The starting design is an antibody Fv, made of a heavy and a light variable domain, set against a bacterial SMI1/KNR4 family protein.

Target sequence: MNNYQELLPTGYQWVKKQSIFGYEPFSQLQPWYLLSEEKIFWVHKNWRTDKKILVFAQRQDCDSLAGINFDENLNEFNEIYLIQGWTPEGFEIIETYKTFWEWFKSVIDDIQEWVEVE

Starting design: VH: EVQLVESGGGLVKPGGSLRLSCAASGFTLSNALMNWVRQAPGKGLEWVGRIGPPYPPQPTDYAAPVKGRFTISRDDSKNTLYLQMNSLKSEDTAVYYCTTRRYIYRTRITEDYWGQGTLVTVSS VL: QSVLTQPPSVSGAPGQRVTISCTGSSSNIGGGNQVYWYQQLPGTAPKLIIYGNNRRASGVPDRFSASKSGPSASLAITGLQAEDEADYYCQSYDFSPETPLVFGTGTKVTVL

Modelled complex:
């Protein structure tokens, strides 16, 4: 069992504790799904890159992922990267959030867009 | 430019097997969520299955009529998606499409890409 | 297997308005999932015309519009033109593990 718990930000821990999470077939954060513990992964261990990013969330409708940037230090939480795998090179970082909460606010914006009717 | 090109369709007897290919260009297929969709002659669109990136690990999903008979796979070195079809039935006769959806996060625009399709005919 | 229900056909004269209904359930559209619309000309792959319930894809004229209410969605074509004669499909996501990507039954639009 991986011990990601100490690496995940306080905001993530709070959201998880509230049972505000989701997997197939349903997510309370639709279109975002938080990854189950066995699916959380390191980019540098599984993709062709040296970037130390711990991926913890994905979109249901496309290849966008959210991950925590661990610069050269694996013991600090920092920025959240929005990652998209839509390039010939494999993936790109398409957005950066200073905190987990800034990313989570963007999740709320995505939920609004997902459900909005005009 | 994104392109998807299916191949490998043809005539096959019931109980037979066939492997379809979907060659991708303009993006890295192994990082995309890919679907197979089929359309029987004169009928509507029907989802067949999907495969996501290997990380995060996700099960490959299949529609009930094909589960256990069809297998989706990919070859990252060839940027190619496959549909292995076994134990084929007459109701599997259809044009088969590979398709993917891109959401451009900064502009909130969704784009779909479809191949031209390849016809599979299952007939005695 | 989950399916979105559409009328088999609708027709109108040039310049008229036609609407195409798409009825789902609480497991898809009614559960808050987005609706997409496809136009399919004979012998071709489907082309996305509406995404995100009501947004037109690039190059799609503004006489195409769409809306969603509860478990149902609607595509409207105003100023109907001969080139609009095609098959139209709605599409959404379903919470069923058997059909996460669900299509409508399809509607043939005929221009009289």
């Amino acid at each position: 069992m991986n011990n990601y718990q100490e690496l995940l930000p306080t905001g993530y821990q709070w959201v998880k504790k509230q049972s505000i999470f989701g997997y197939e077939p349903f997510s309370q954060l639709q279109p975002w799904y938080l990854l189950s513990e066995e699916k959380i992964f390191w980019v540098h261990k599984n993709w062709r890159t040296d970037k130390k990013i711990l991926v913890f969330a994905q979109r249901q409708d496309c290849d966008s992922l959210a991950g925590i940037n661990f610069d050269e230090n694996l013991n600090e939480f920092n920025e959240i990267y929005l990652i998209q795998g839509w390039t010939p090179e494999g993936f790109e970082i398409i957005e950066t959030y200073k905190t987990f909460w800034e990313w989570f606010k963007s999740v709320i914006d995505d939920i609004q867009e997902w459900v909005e009717v005009e | 430019e994104v392109q998807l090109v299916e191949s490998g369709g043809g005539l096959v007897k019931p109980g037979g097997s066939l492997r379809l290919s979907c060659a991708a260009s303009g993006f890295t297929l192994s990082n995309a969520l890919m679907n197979w969709v089929r359309q029987a002659p004169g009928k509507g669109l029907e989802w067949v299955g999907r495969i996501g990136p290997p990380y995060p690990p996700q099960p490959t999903d299949y529609a009930a009529p094909v589960k256990g008979r069809f297998t989706i796979s990919r070859d990252d070195s060839k940027n190619t998606l496959y549909l292995q079809m076994n134990s084929l039935k007459s109701e599997d006769t259809a044009v088969y499409y590979c398709t993917t959806r891109r959401y451009i996060y900064r502009t909130r625009i969704t784009e779909d890409y479809w191949g031209q399709g390849t016809l599979v005919t299952v007939s005695s | 297997q989950s399916v979105l229900t559409q009328p088999p056909s609708v027709s109108g004269a040039p310049g008229q308005r036609v609407t195409i209904s798409c009825t789902g359930s609480s497991s898809n559209i009614g559960g808050g999932n987005q609706v997409y619309w496809y136009q399919q000309l004979p012998g071709t792959a489907p082309k996305l015309i509406i995404y995100g319930n009501n947004r037109r894809a690039s190059g799609v004229p503004d006489r195409f519009s769409a809306s969603k209410s509860g478990p149902s969605a609607s595509l409207a074509i105003t100023g109907l033109q001969a080139e609009d004669e095609a098959d139209y499909y709605c599409q959404s996501y379903d919470f069923s593990p058997e059909t996460p990507l669900v299509f409508g039954t399809g509607t043939k639009v005929t221009v009289l």

Numbering runs sequentially along each chain and follows no antibody scheme. Nothing here is measured at the bench: all structures and changes in binding are computational predictions.

Heavy CDR-H1 lies along the target's loop from Gly85 to Gly90, whose Trp86 is surrounded by heavy Val2, Phe27, Thr100, Arg102 and Tyr113. CDR-H2 meets target Phe41 and Asn46, while CDR-H3 reaches from target Gln84 to the acidic helix residues Asp110 and Glu113. The light chain gathers around target Trp114. Each mutant is compared with the template, the best design up to that point.

## Heavy 28

What does heavy T28Y do in CDR-H1? Predicted binding is essentially unchanged, and the template stays.

Threonine hydrogen-bonds to the backbone of target Thr87, Pro88 and Gly90. Tyrosine keeps only the backbone-to-backbone bond with Thr87, but rests against target Glu89 as well as Gly90. The added packing may offset the lost polar bonds.

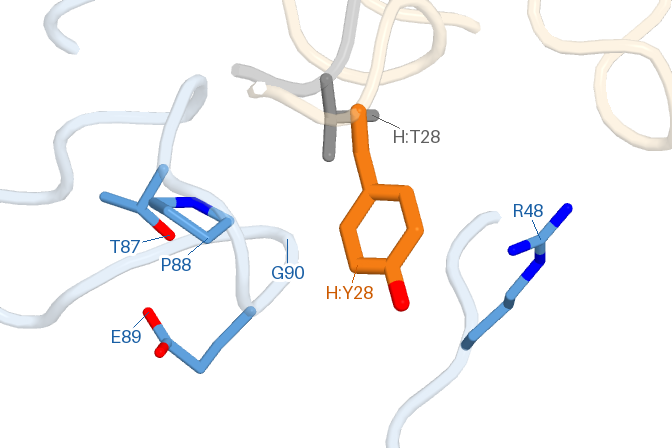
Heavy T28Y beside target Thr87, Pro88, Glu89 and Gly90, with the old side chain gray, the new one orange and the target's residues blue. Throughout, dashed lines are the polar contacts of just the one model drawn; only those that persist from model to model count as bonds in the text.

## Heavy 105

How does heavy Y105R, in CDR-H3, fare? It ranks level with the template and is not kept.

Both side chains touch target Leu82 and hydrogen-bond to target Tyr97. Arginine gives up packing against target Ile94 and forms salt bridges with target Glu95 and Asp110. This patch offers both hydrophobic and acidic partners, and trading one for the other appears to be an even exchange.

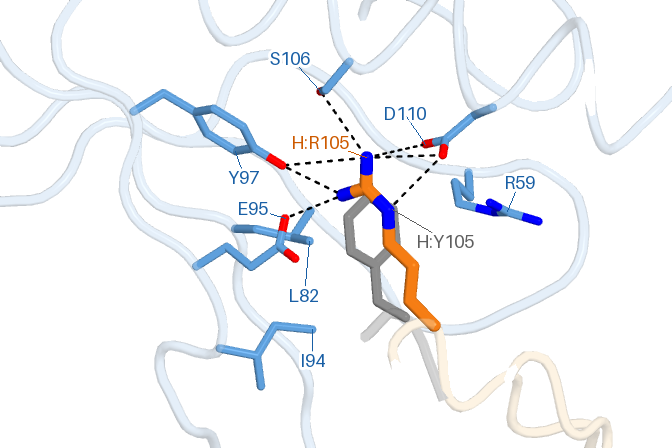
Heavy Y105R with target Leu82, Ile94, Glu95, Tyr97 and Asp110.

## Heavy 32

What follows from heavy A32P in CDR-H1? The prediction hardly moves, so alanine remains.

Alanine only grazes target Asp63 and Trp86, and proline grazes just Asp63. Heavy Val2 and Phe27 lose touch with Trp86, while heavy Thr28 swaps its backbone-to-backbone bond with target Thr87 for packing. The contacts do not explain why these losses cost so little.

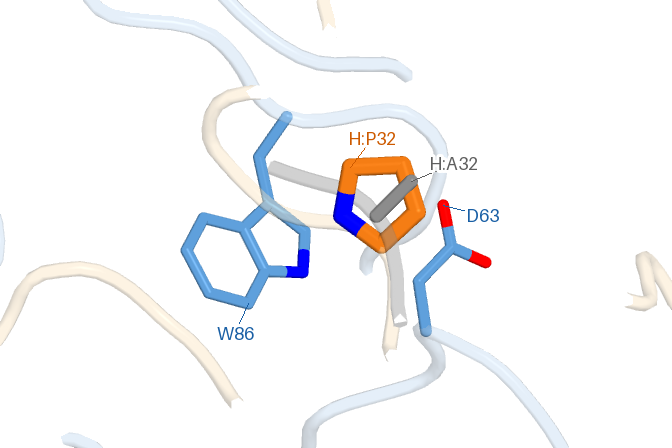
Heavy A32P near target Asp63 and Trp86.

## Heavy 31 and 102

What happens when heavy N31F in CDR-H1 is combined with heavy R102H in CDR-H3? This mutant is predicted to bind more tightly and becomes the template, with both substitutions.

Asparagine lies against target Gly85 and Gly90 and hydrogen-bonds to the Gly90 backbone. Phenylalanine loses that bond but extends the packing to target Trp47 and Phe91, natural partners for an aromatic ring. Histidine sits against target Trp86, as arginine does. Elsewhere, hydrogen bonds from heavy Tyr103 to target Glu113 and from light Asn33 to target Gln30 disappear. The aromatic packing is a plausible source of the gain, but neither substitution is tested alone, so the credit belongs to the pair.

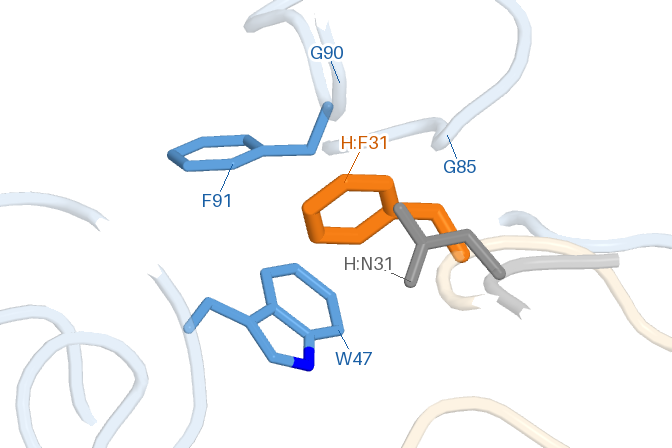
Heavy N31F with target Trp47, Gly85, Gly90 and Phe91.

## Heavy 30

How does the neighboring CDR-H1 substitution, heavy S30V, compare? It comes out ahead in the prediction and is carried forward.

Serine has no lasting contact with the target, whereas valine leans on target Trp47. A small hydrophobic side chain probably helps by covering more of that indole ring. Farther away, heavy Pro54 meets target Asn46, and light Asn53 and Asn54 meet target Val117, so a slight resettling of the complex may also contribute.

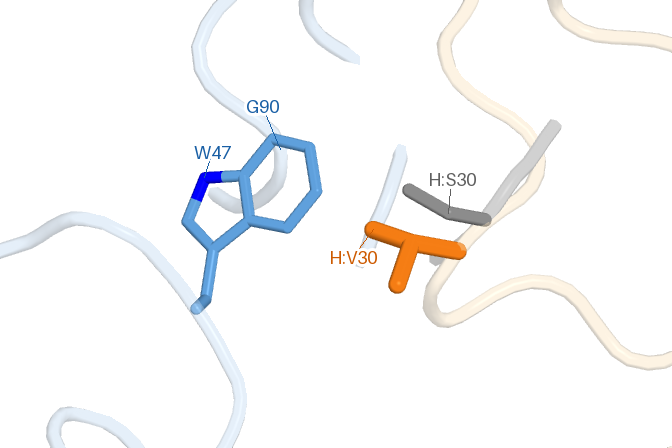
Heavy S30V near target Trp47 and Gly90.

## Light 93

What is the effect of light Y93V in CDR-L3? The mutant ranks far worse, and tyrosine stays.

Tyrosine spans target Gln60, Asp61 and Trp114, but the shorter valine reaches only Gln60. Light Gln34 also loses a hydrogen bond that, in this template, it makes to the backbone of target Glu113. The long, flat ring seems to connect a target loop with the helix bearing Trp114, a gap that valine cannot fill.

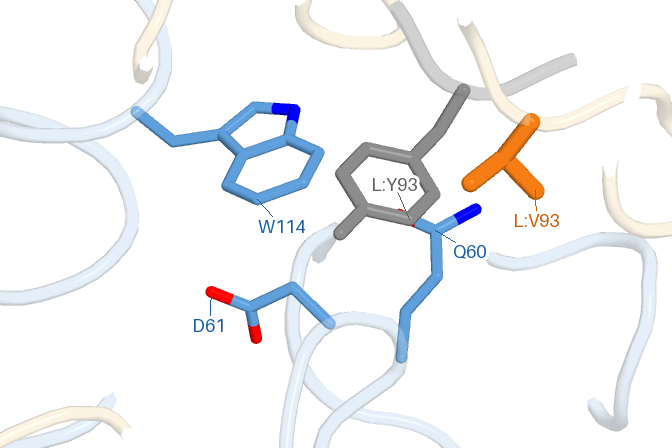
Light Y93V with target Gln60, Asp61 and Trp114.

## Heavy 50

Where does heavy R50Y, in CDR-H2, leave the design? It is predicted to bind more weakly and is dropped.

In this template, arginine forms a salt bridge with target Glu24. Tyrosine is uncharged and finds no stable partner. Light Tyr93 also leaves target Gln60, and light Pro97 leaves target Pro25. Losing the charge pair is the likeliest cause, even though an unfavorable approach between heavy Asp61 and target Glu24 goes away too.

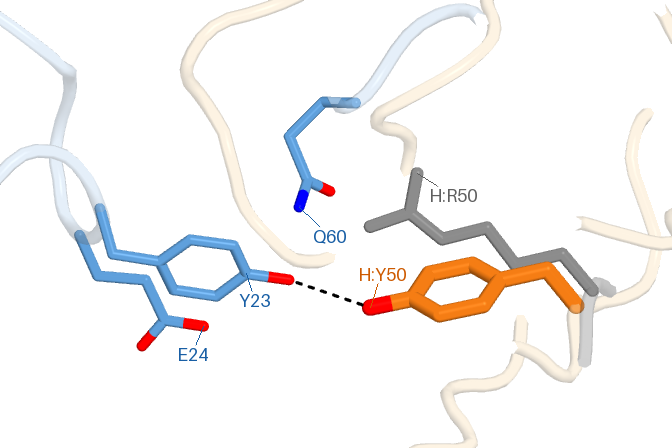
Heavy R50Y near target Tyr23, Glu24 and Gln60.

## Heavy 103

What comes of heavy Y103A in CDR-H3? It falls far behind in the prediction, leaving the template as it is.

Alanine preserves the contact with target Cys62 and the backbone hydrogen bond to target Gln84. It cannot make the tyrosine's hydrogen bond to target Glu113, which is present again in this template. Heavy Tyr105 also loses a hydrogen bond to target Arg59, and heavy Arg108 ends up near that same positive charge.

The Glu113 bond alone is an unlikely explanation, since the N31F and R102H mutant improves while losing it. The ring's bulk may also hold CDR-H3 in a suitable shape.

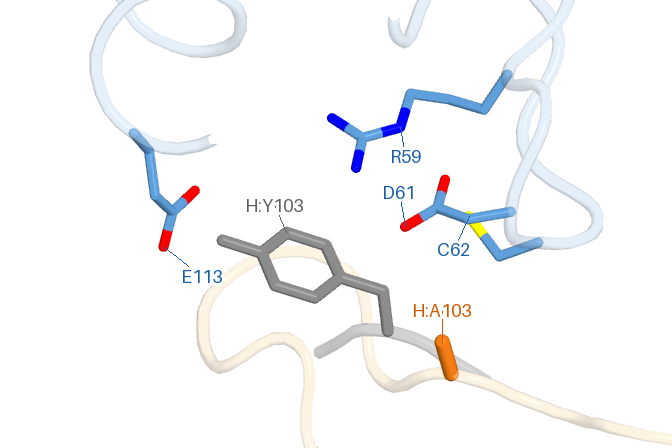
Heavy Y103A with target Arg59, Asp61, Cys62 and Glu113.

## Heavy 54

How does the design respond to heavy P54G in CDR-H2? It ranks better, and glycine joins the template.

Proline presses against target Asn46, while glycine merely brushes target Phe41, so direct contact does not account for the gain. In CDR-H1, however, heavy Thr28 gains hydrogen bonds to the backbone of target Gly85 and Gly90, and heavy Phe31 reaches target Val43. The light chain's packing on target Val117 is lost. Removing a rigid ring may give the neighboring loop room to settle.

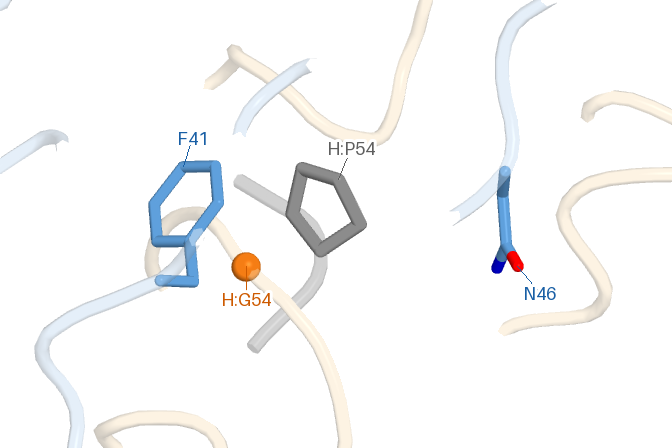
Heavy P54G near target Phe41 and Asn46.

## Heavy 27

What does heavy F27N change in CDR-H1? The mutant is predicted to bind more tightly and takes over as the template.

Phenylalanine simply lies against target Trp86. Asparagine keeps that contact, hydrogen-bonds to the Trp86 backbone and touches target Thr87. Heavy Leu4, Ala24 and Leu29 now close around the tryptophan too, although heavy Thr28 and Phe31 lose their contacts with target Gly85. The smaller side chain probably lets Trp86 sink deeper into the heavy domain, while its amide suits the exposed loop backbone.

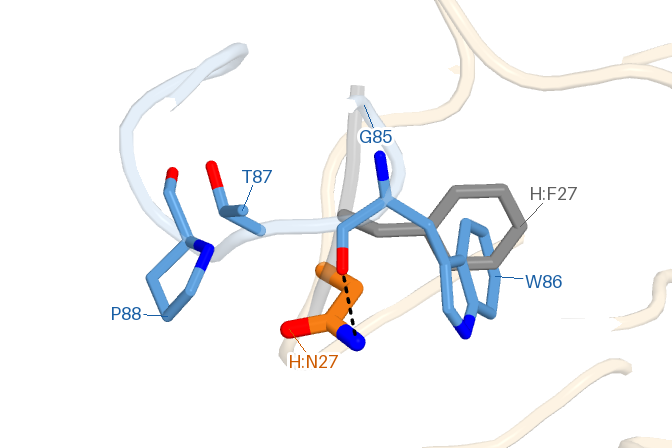
Heavy F27N beside target Gly85, Trp86, Thr87 and Pro88.

## Heavy 113

Does heavy Y113R, at the end of CDR-H3, alter the ranking? The two designs rank about the same, so tyrosine is retained.

Both residues lie against target Trp86, and the only loss elsewhere is light Pro97's contact with target Pro25. Arginine's long chain and flat guanidinium group can cover an indole much as an aromatic ring does, which may explain the tolerance.

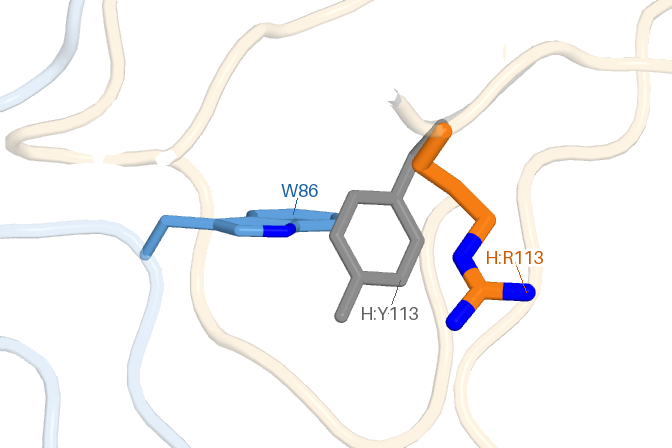
Heavy Y113R beside target Trp86.

## Heavy 54 and light 93

What results from pairing heavy G54P in CDR-H2 with light Y93S in CDR-L3? The pair comes out behind in the prediction, and neither substitution is kept.

The restored proline packs against target Phe41 and Asn46, which glycine only skims. Serine loses all of the tyrosine's contacts with target Gln60, Asp61 and Trp114. The salt bridge from heavy Arg50 to target Glu24 also breaks. Earlier mutants favor glycine over proline and tyrosine over a smaller residue, so both substitutions may contribute, in shares that cannot be separated here.

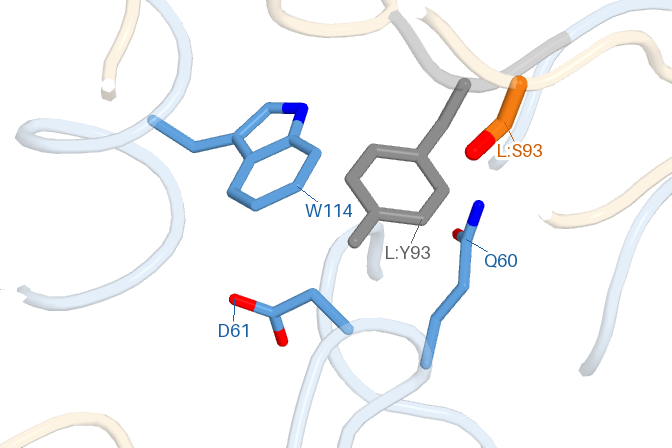
Light Y93S with target Gln60, Asp61 and Trp114.

## Heavy 100

What about heavy T100V in CDR-H3? Predicted binding stays much as it is, and so does the template.

Valine has nearly the shape of threonine, with a methyl in place of the hydroxyl. Each touches target Trp86, and no other contact changes. Shape apparently counts for more than the hydroxyl here.

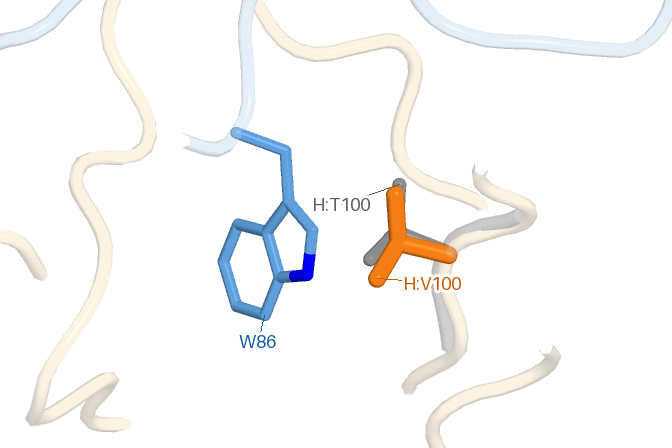
Heavy T100V beside target Trp86.

## Light 34

How does light Q34L, in CDR-L1, turn out? It ranks worse and is set aside.

Leucine keeps the packing against target Trp114 but lacks the amide with which glutamine hydrogen-bonds to the backbone of target Glu113. Heavy Arg50 also loses its salt bridge with target Glu24, and heavy Phe31 leaves target Leu65. This end of the helix seems to need a polar bond as well as cover for the tryptophan.

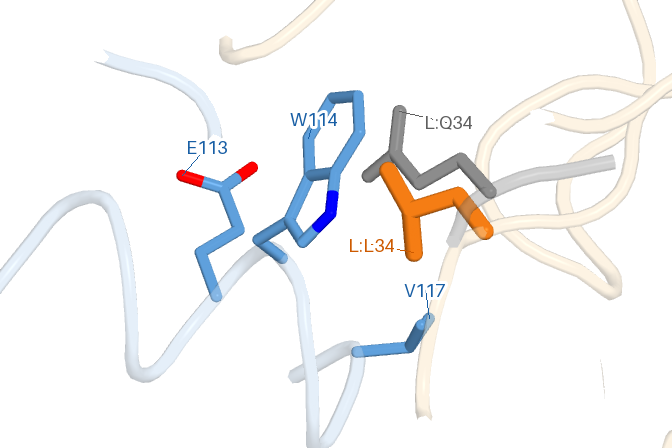
Light Q34L with target Glu113, Trp114 and Val117.

## The resulting design

The best design is the template reached with heavy F27N. It also carries heavy S30V, N31F, P54G and R102H, with the light chain unchanged. It ranks far better than the starting design, and its interface is predicted with confidence.

Final design: VH: EVQLVESGGGLVKPGGSLRLSCAASGNTLVFALMNWVRQAPGKGLEWVGRIGPGYPPQPTDYAAPVKGRFTISRDDSKNTLYLQMNSLKSEDTAVYYCTTRHYIYRTRITEDYWGQGTLVTVSS VL: QSVLTQPPSVSGAPGQRVTISCTGSSSNIGGGNQVYWYQQLPGTAPKLIIYGNNRRASGVPDRFSASKSGPSASLAITGLQAEDEADYYCQSYDFSPETPLVFGTGTKVTVL

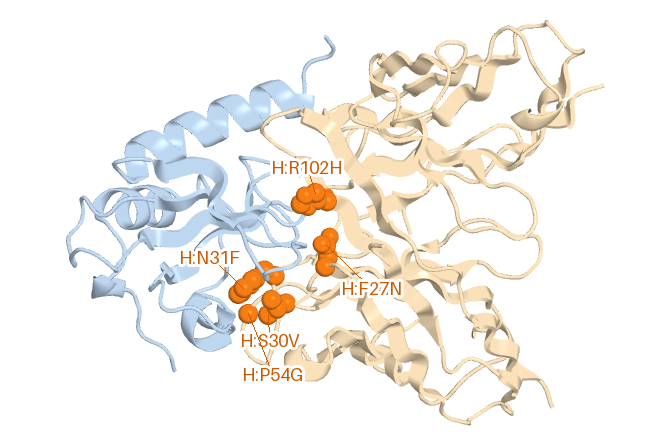
The whole final complex, with the target pale blue, the binder pale orange and the side chains that differ from the start as orange spheres.

The predictions favor a binder that encloses target Trp86, with a compact polar residue at heavy 27 to bond to its backbone. They favor hydrophobic cover for target Trp47 and its neighbors, supplied by valine at heavy 30 and phenylalanine at heavy 31, though the latter is tested only alongside His102. Glycine is preferred to proline at heavy 54.

Across the rest of the site, they favor tyrosines at heavy 103 and light 93, arginine at heavy 50 facing target Glu24, and glutamine at light 34 to reach the backbone of target Glu113. Heavy 28, 32, 100, 105 and 113 accept the alternatives tried without a predicted gain. The changes to avoid, by these predictions, are shrinking either of those tyrosines, removing the charge at heavy 50 and replacing the amide at light 34 with a purely hydrophobic side chain.